Client: What surface of the target does this nanobody cover? The target is a response regulatory domain-containing protein from a Marinimicrobia bacterium.

Target: MSNIYLYTNDVELGTKLTDRLLQLDHSTKFLDSLAALADENSLVVVDLDDSEATPDTIKALKLKYPDLRLIGFMTQIQKQLRDDYRRSGCEMVYLRSALIKNPDSILLEDDRK

Starting nanobody: EVQLVESGGGLVQAGGSLRLSCAASGSISSANAEGWYRQAPGKQRVVVASIIFGVRIMYSNSVKGRFTISRDNAKNTVYLQMNSLKPEDTAVYYCWLKFGRGKSYWGQGTQVTVSS

Structure prediction before any mutation:
């Protein structure tokens, strides 16, 4: 089972995701920096409101680790920015409030329509 | 089953300090996560501080720099040091613990009231 990494300082979402992932027996870790990721076959949940997160940063991670799964979230969905992140390698970009309501969404299939 | 009992709440003037304690009835050394939540009248219960995997400490923006969460495994106690208290910190504060795949445990809460 692949490791799940959380890149966020959002206490509410970080705590809720941790609680749920522990309940489901997923190996879960926090990242202090996206540049510190070394696990090429993992799922990374990225707080896209964070200043380190940019479409270029996501693209660089995906180029370095082609099998890496990247899921983002943001407080407000801005269509062009969401589309930029998806083109750069995020398989999904969730609204923060929707992810708080249903944290299991990060475990869904990565085949988006 | 673990029982959690909060203490240390009370009435304090703005700018003051309080230290909340959360005594567990059993060992907390194997807890994967612990936190302090608060619920103001008519509001939802929200997390203000957490320790995850014993090392990841997070705070809400409203308390960052003023509150400090800690744990003492020898005393089976989780603490919340609250400094520079403001009237908007008025709430019932709850301790929370998570053990692996098991359920979460909650205390009964302790009232903190900050007067202007």
């Amino acid at each position: 089972m692949s490791n799940i990494y959380l890149y966020t300082n959002d206490v509410e979402l970080g705590t809720k995701l941790t609680d749920r992932l522990l309940q489901l027996d997923h190996s879960t870790k926090f990242l202090d920096s996206l540049a510190a990721l070394a696990d090429e076959n993992s799922l990374v949940v990225v707080d896209l409101d964070d200043s380190e997160a940019t479409p270029d940063t996501i693209k660089a991670l995906k180029l370095k680790y082609p099998d890496l799964r990247l899921i983002g979230f943001m407080t407000q969905i801005q269509k062009q920015l969401r589309d930029d992140y998806r083109r750069s390698g995020c398989e999904m970009v969730y609204l923060r409030s929707a992810l708080i309501k249903n944290p299991d969404s990060i475990l869904l299939e990565d085949d988006r329509k | 089953e673990v029982q959690l009992v909060e203490s240390g709440g009370g009435l304090v003037q703005a700018g003051g300090s309080l230290r909340l304690s959360c005594a567990a009835s059993g060992s907390i050394s194997s807890a994967n996560a612990e936190g302090w939540y608060r619920q103001a009248p008519g509001k939802q219960r929200v997390v203000v501080a957490s320790i995850i995997f014993g090392v990841r400490i997070m705070y809400s923006n409203s308390v960052k720099g003023r509150f400090t969460i800690s744990r003492d495994n020898a005393k089976n106690t989780v603490y919340l040091q609250m400094n520079s208290l403001k009237p908007e910190d008025t709430a019932v504060y709850y301790c929370w613990l998570k053990f692996g795949r098991g359920k979460s445990y909650w205390g009964q809460g302790t009232q903190v009231t900050v007067s202007s």

Consultant: It covers a helical face running from V11 to L24, the neighbouring strand bearing T28 and F30, and loop residues such as N9, D25 and D32. Numbering is sequential along each chain, with no antibody scheme. All structures and binding outcomes here are computed predictions, not measurements. Each variant is compared with the template, meaning the best design so far.

Client: Which binds more strongly, the I52S/G100K variant or the template?

Consultant: The template, by a wide predicted margin. The binder's I52, in CDR2, rests against target T18 and F30, while G100 in CDR3 only grazes L22. The variant has no reliable pose. Serine probably gives up useful hydrophobic packing, though the lysine may also matter.

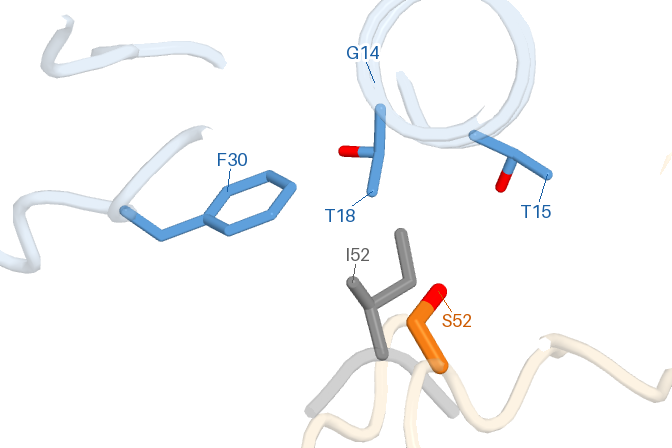
I52S beside target G14, T15, T18 and F30, with the old side chain gray, the new one orange and target residues blue. Dashes in these pictures mark polar contacts in a single prediction; the text counts only contacts that most of the models share.

Client: Is I52N/R101K a gain or a loss?

Consultant: A large predicted loss, again without a dependable pose. Lysine keeps the positive charge that CDR3's R101 places against target D25, so I suspect the polar asparagine at 52 more.

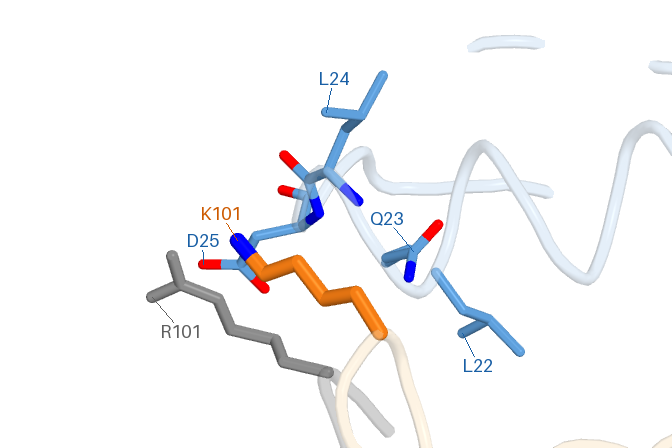
R101K overlaid on the template's pose, near target L22, Q23 and D25.

Client: Does R101Q/G102R give better affinity?

Consultant: Yes, predicted affinity improves, and this becomes the template. Q101 lies against target D25 as the arginine did, and position 102 makes no lasting contact before or after. The positive charge moves one residue along, but the contacts don't explain the gain.

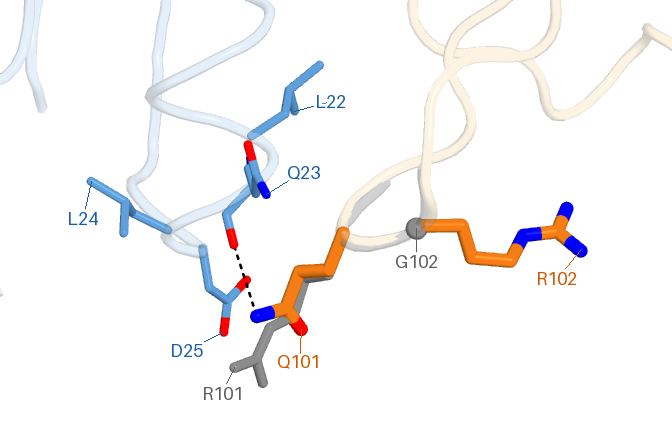
R101Q/G102R near target L22, Q23, L24 and D25.

Client: Does G100M/S104L weaken binding?

Consultant: Yes, it is predicted to be much weaker and finds no convincing pose. In the template's CDR3, G100 brushes target L22 and Q23, and S104 brushes D19. Bulkier residues may crowd this edge, or the loop may need glycine's flexibility.

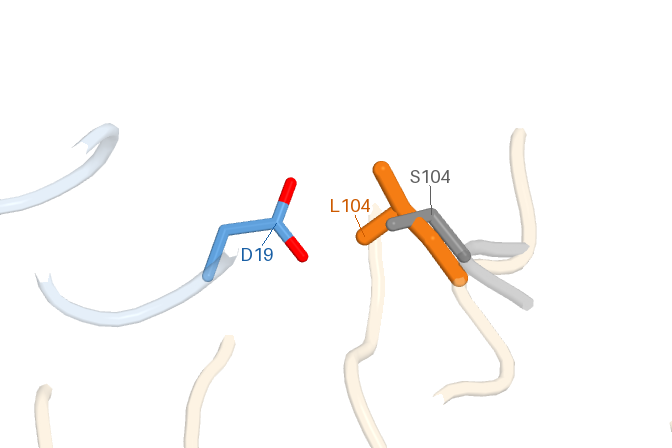
S104L overlaid on the template's pose, near target D19.

Client: Is F53D/K98H bad news?

Consultant: Yes, modelled binding suffers badly, with no trustworthy pose. CDR2's F53 covers target T18, L22, T28 and F30, while CDR3's K98 touches L22 and forms a salt bridge with D19. Aspartate puts charge on a largely nonpolar patch, and the shorter, mostly neutral histidine is unlikely to preserve the bridge.

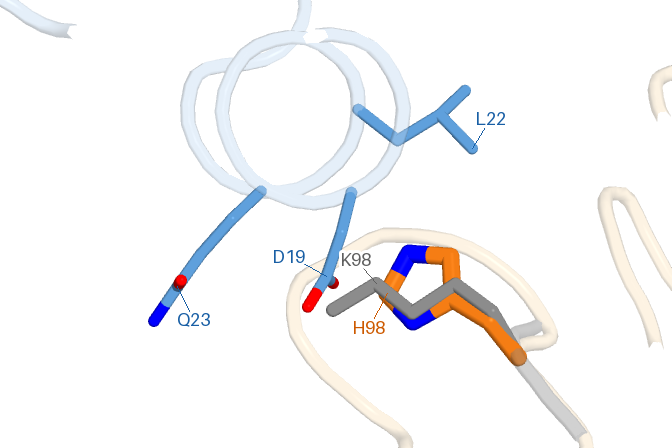
K98H overlaid on the template's pose, near target D19, L22 and Q23.

Client: Does F53T/M58L retain less affinity?

Consultant: Yes, far less is predicted. T53 keeps none of the phenylalanine's steady contacts. In CDR2, M58 touches target N9, V11, G14 and F30, and leucine keeps all but G14. Losing the ring at 53 looks like the greater cost.

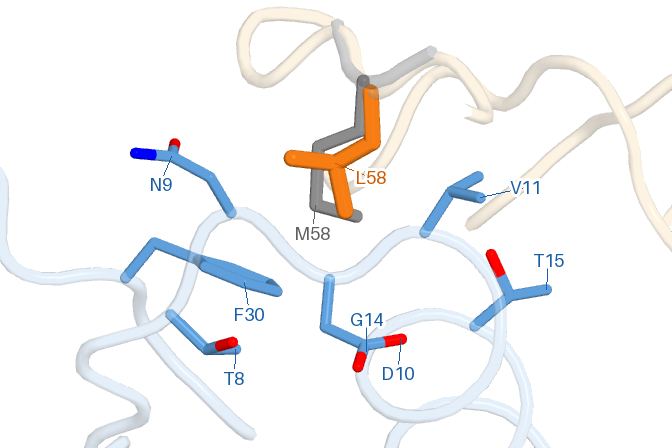
M58L among target N9, V11, G14 and F30.

Client: How does S50K/F53Y rank against the template?

Consultant: Far below it in predicted binding, with no settled pose. CDR2's S50 hydrogen-bonds to target T15, and a long lysine may not fit there. Tyrosine keeps the ring at 53 but adds a hydroxyl, and its effect can't be separated out.

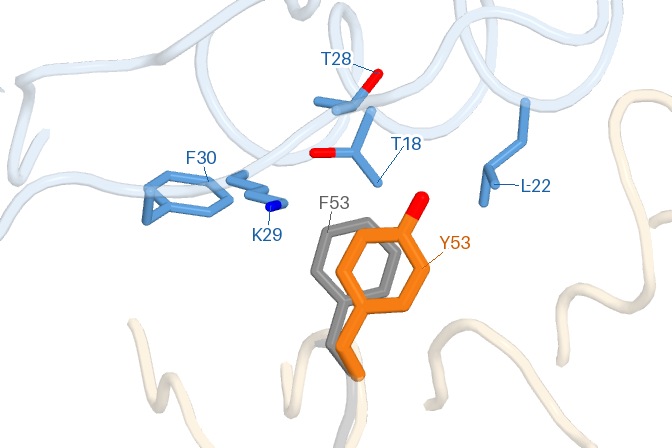
F53Y overlaid on the template's pose, near target T18, L22, T28 and F30.

Client: Would you call N32A/M58F a gain or a loss?

Consultant: A heavy computed loss, with no reliable pose. Alanine shortens CDR1's N32, which leans on target L22. Phenylalanine puts a rigid ring where flexible methionine fits between V11 and F30, perhaps crowding them.

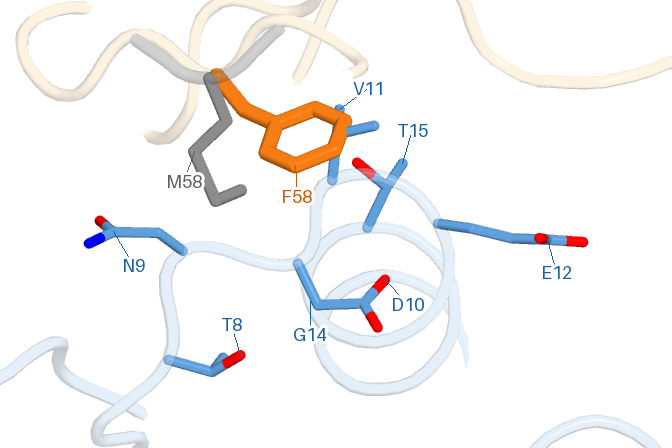
M58F overlaid on the template's pose, near target N9, V11 and G14.

Client: Does M58L/K98Y improve affinity?

Consultant: No, expected affinity is much poorer, and the pose is uncertain. Leucine broadly resembles the methionine beside target V11 and F30, whereas tyrosine cannot replace K98's salt bridge to D19. I lean toward the missing charge as the cause.

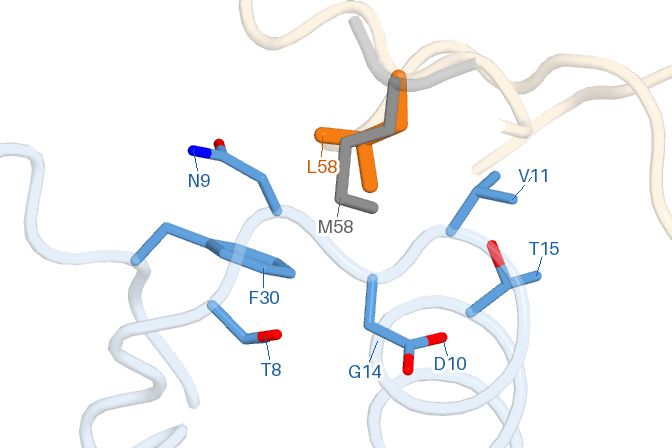
M58L overlaid on the template's pose, near target N9, V11, G14 and F30.

Client: Does R56N/Q101R make a weaker binder?

Consultant: Yes, far weaker in the prediction, without a dependable pose. CDR2's R56 hydrogen-bonds to target N9 and the T8 backbone, lies against F30 and forms a salt bridge with D32. Asparagine lacks both its reach and its charge. Q101R restores the starting residue beside D25, which may also cost something.

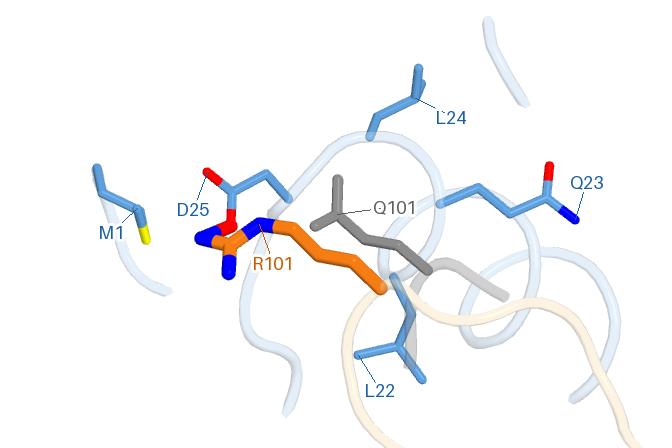
Q101R near target L22, Q23, L24 and D25.

Client: Does R56K/M58L spell trouble?

Consultant: No, predicted binding rises, and both edits enter the template. K56 keeps the hydrogen bond to target N9 and the contact with F30, but loses the links to T8 and D32. L58 touches the same residues as methionine, and the binder's framework V47 now reaches T15. A subtly better fit is possible, though the contacts don't settle it. Leucine's success here suggests that F53T and K98Y drove those earlier losses.

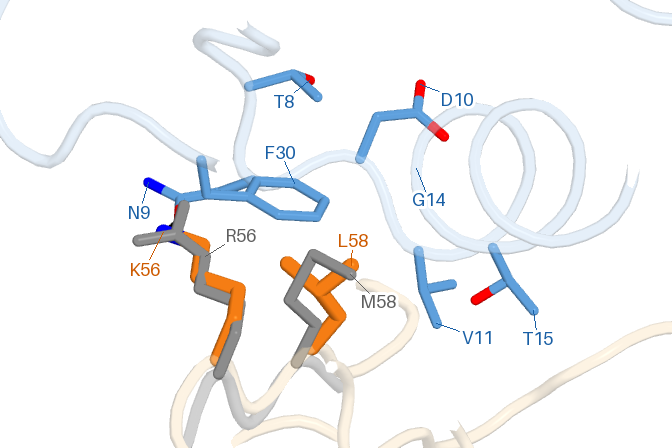
R56K/M58L near target T8, N9, V11 and F30.

Client: Does A33I/I52F hold less affinity?

Consultant: No, it is predicted to hold more and becomes the template. In CDR1, A33 has no steady contact, but isoleucine reaches target T18, D19 and L22. F52 keeps T18 and F30 and adds G14 and T15, where glycine's lack of a side chain plausibly leaves room for a ring. Both edits cover more of the helix, so neither gets sole credit. The binder's K56 trades its N9 hydrogen bond for the D32 salt bridge, while V47 lets go of T15 and F53 of L22.

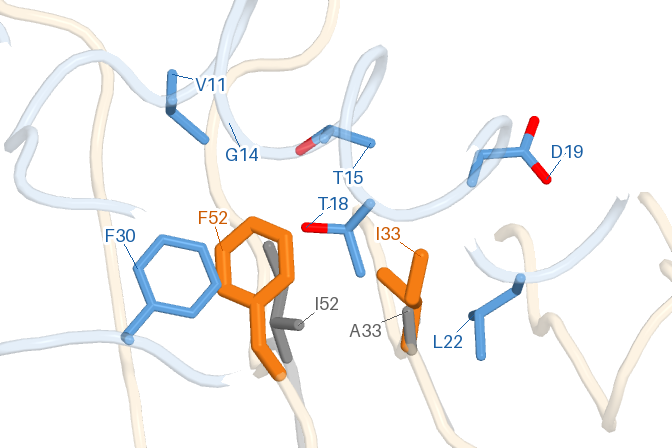
A33I/I52F against target G14, T15, T18, D19, L22 and F30.

Client: Which is stronger, N32D/L58Y or the template?

Consultant: The template is predicted to be far stronger, and the variant has no convincing pose. Aspartate puts negative charge beside target L22, on an already acidic face. Tyrosine may be too bulky for leucine's place against N9, V11 and F30.

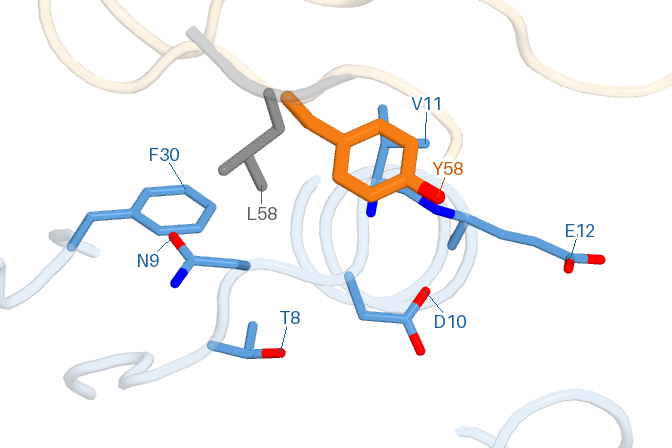
L58Y overlaid on the template's pose, near target N9, V11 and F30.

Client: Is L58Y/W96L a gain or a loss?

Consultant: A large modelled loss, with no trustworthy pose. CDR3's W96 rests against target D19, and leucine offers much less surface. Tyrosine at 58 appears in both of these losses, which raises suspicion without isolating it.

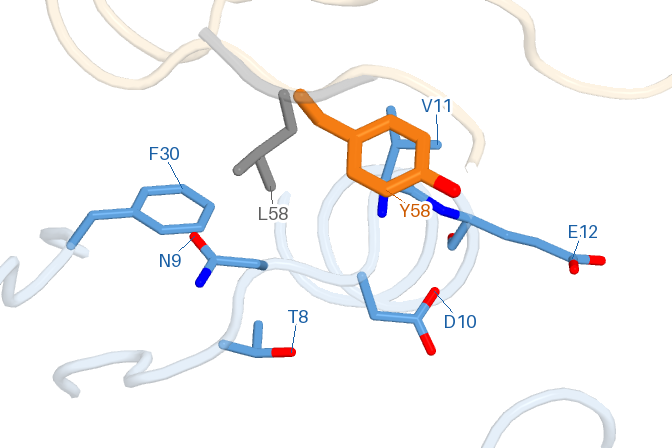
L58Y overlaid on the template's pose, beside target N9, V11, E12 and F30.

Client: Does F52N/G100S raise affinity?

Consultant: No, predicted affinity is poorer. N52 still touches target T18 and F30 but gives up G14 and T15. S100 grazes L22 as glycine does, and Q101 loses a hydrogen bond that it makes to the Q23 backbone in the template. New contacts from the binder's S50, K56 and L58, to T15, N9 and G14 respectively, apparently don't compensate.

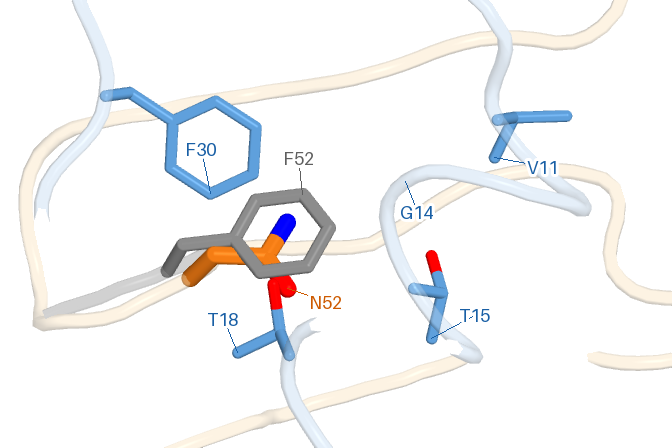
F52N near target G14, T15, T18 and F30.

Client: Does L58H/Q101I weaken the interaction?

Consultant: Yes, greatly, according to the prediction. H58 keeps leucine's contacts and adds a hydrogen bond to the target's T8 backbone. I101 stays against Q23 and D25 but loses L22 and the Q23 backbone hydrogen bond. That lost bond could be responsible, as could a polar ring against V11 and F30.

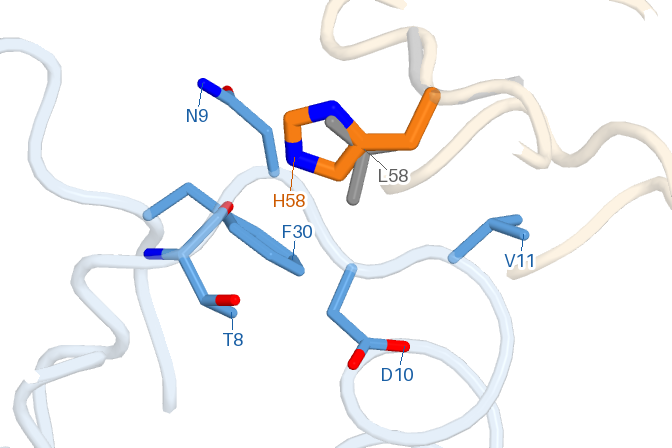
L58H among target T8, N9, V11 and F30.

Client: Is S50P/G100E bad news for binding?

Consultant: Yes, computed binding drops. Proline touches target V11 but has no hydroxyl for serine's hydrogen bond to T15. E100 makes no steady contact, and the nearby acidic residues may repel it. The binder's L58 also loses F30, and Q101 loses D25.

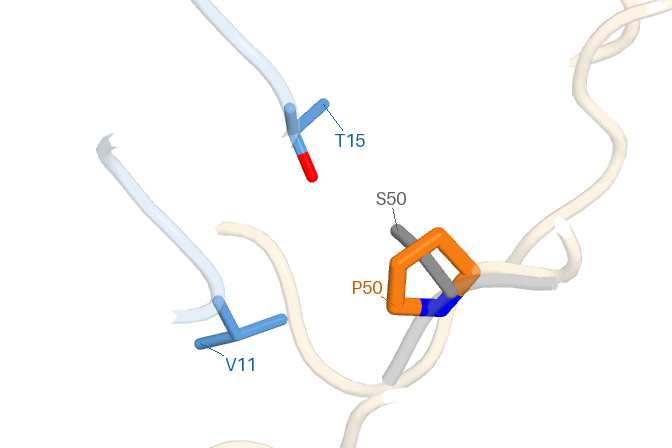
S50P near target V11 and T15.

Client: Does F52Q/Y59A retain less affinity?

Consultant: Yes, far less is expected, with no reliable pose. Glutamine replaces the ring spanning target G14, T15, T18 and F30, and fits the pattern of polar residues faring poorly at 52. CDR2's Y59 only skims N9 and V11, though it might support the nanobody's own structure.

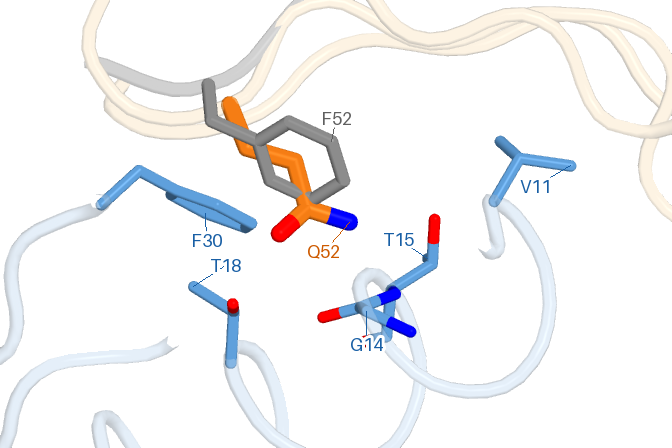
F52Q overlaid on the template's pose, near target G14, T15, T18 and F30.

Client: Which design is best overall?

Consultant: The one carrying R101Q/G102R, R56K/M58L and A33I/I52F. It has a confidently modelled interface and is predicted to bind far better than the starting nanobody.

Final nanobody: EVQLVESGGGLVQAGGSLRLSCAASGSISSANIEGWYRQAPGKQRVVVASIFFGVKILYSNSVKGRFTISRDNAKNTVYLQMNSLKPEDTAVYYCWLKFGQRKSYWGQGTQVTVSS

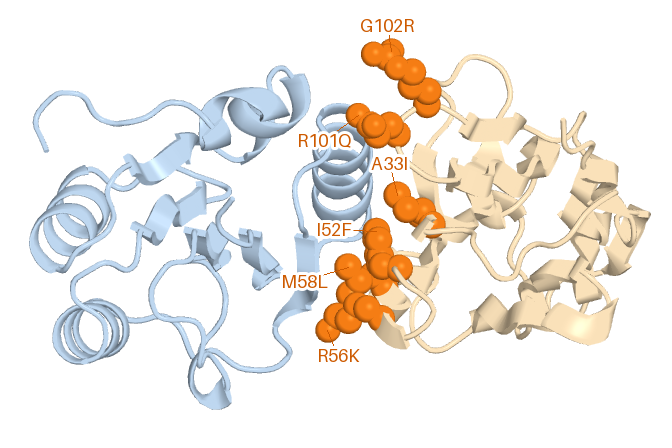
The final complex, with the target pale blue, the binder pale orange and side chains that differ from the start as orange spheres.

Client: What does this target want from a binder?

Consultant: The predictions favor a hydrophobic centre over the target's helix and strand. That means F52 across G14, T15, T18 and F30, F53 against T18, T28 and F30, I33 reaching T18, D19 and L22, and an aliphatic L58 beside V11 and F30.

Around that centre, they favor long positive side chains, with K56 facing target D32 and K98 facing D19. The binder's small S50 hydrogen-bonds to T15, and Q101 to the Q23 backbone. N32, V47 and W96 complete the packing, against L22, V11 and D19 respectively.

They disfavor polar residues at binder positions 52 and 53, rings at 58, loss of positive charge at 56 or 98, added acidic residues, and replacement of S50 or G100. Since every variant pairs two edits, each single-position preference remains an inference.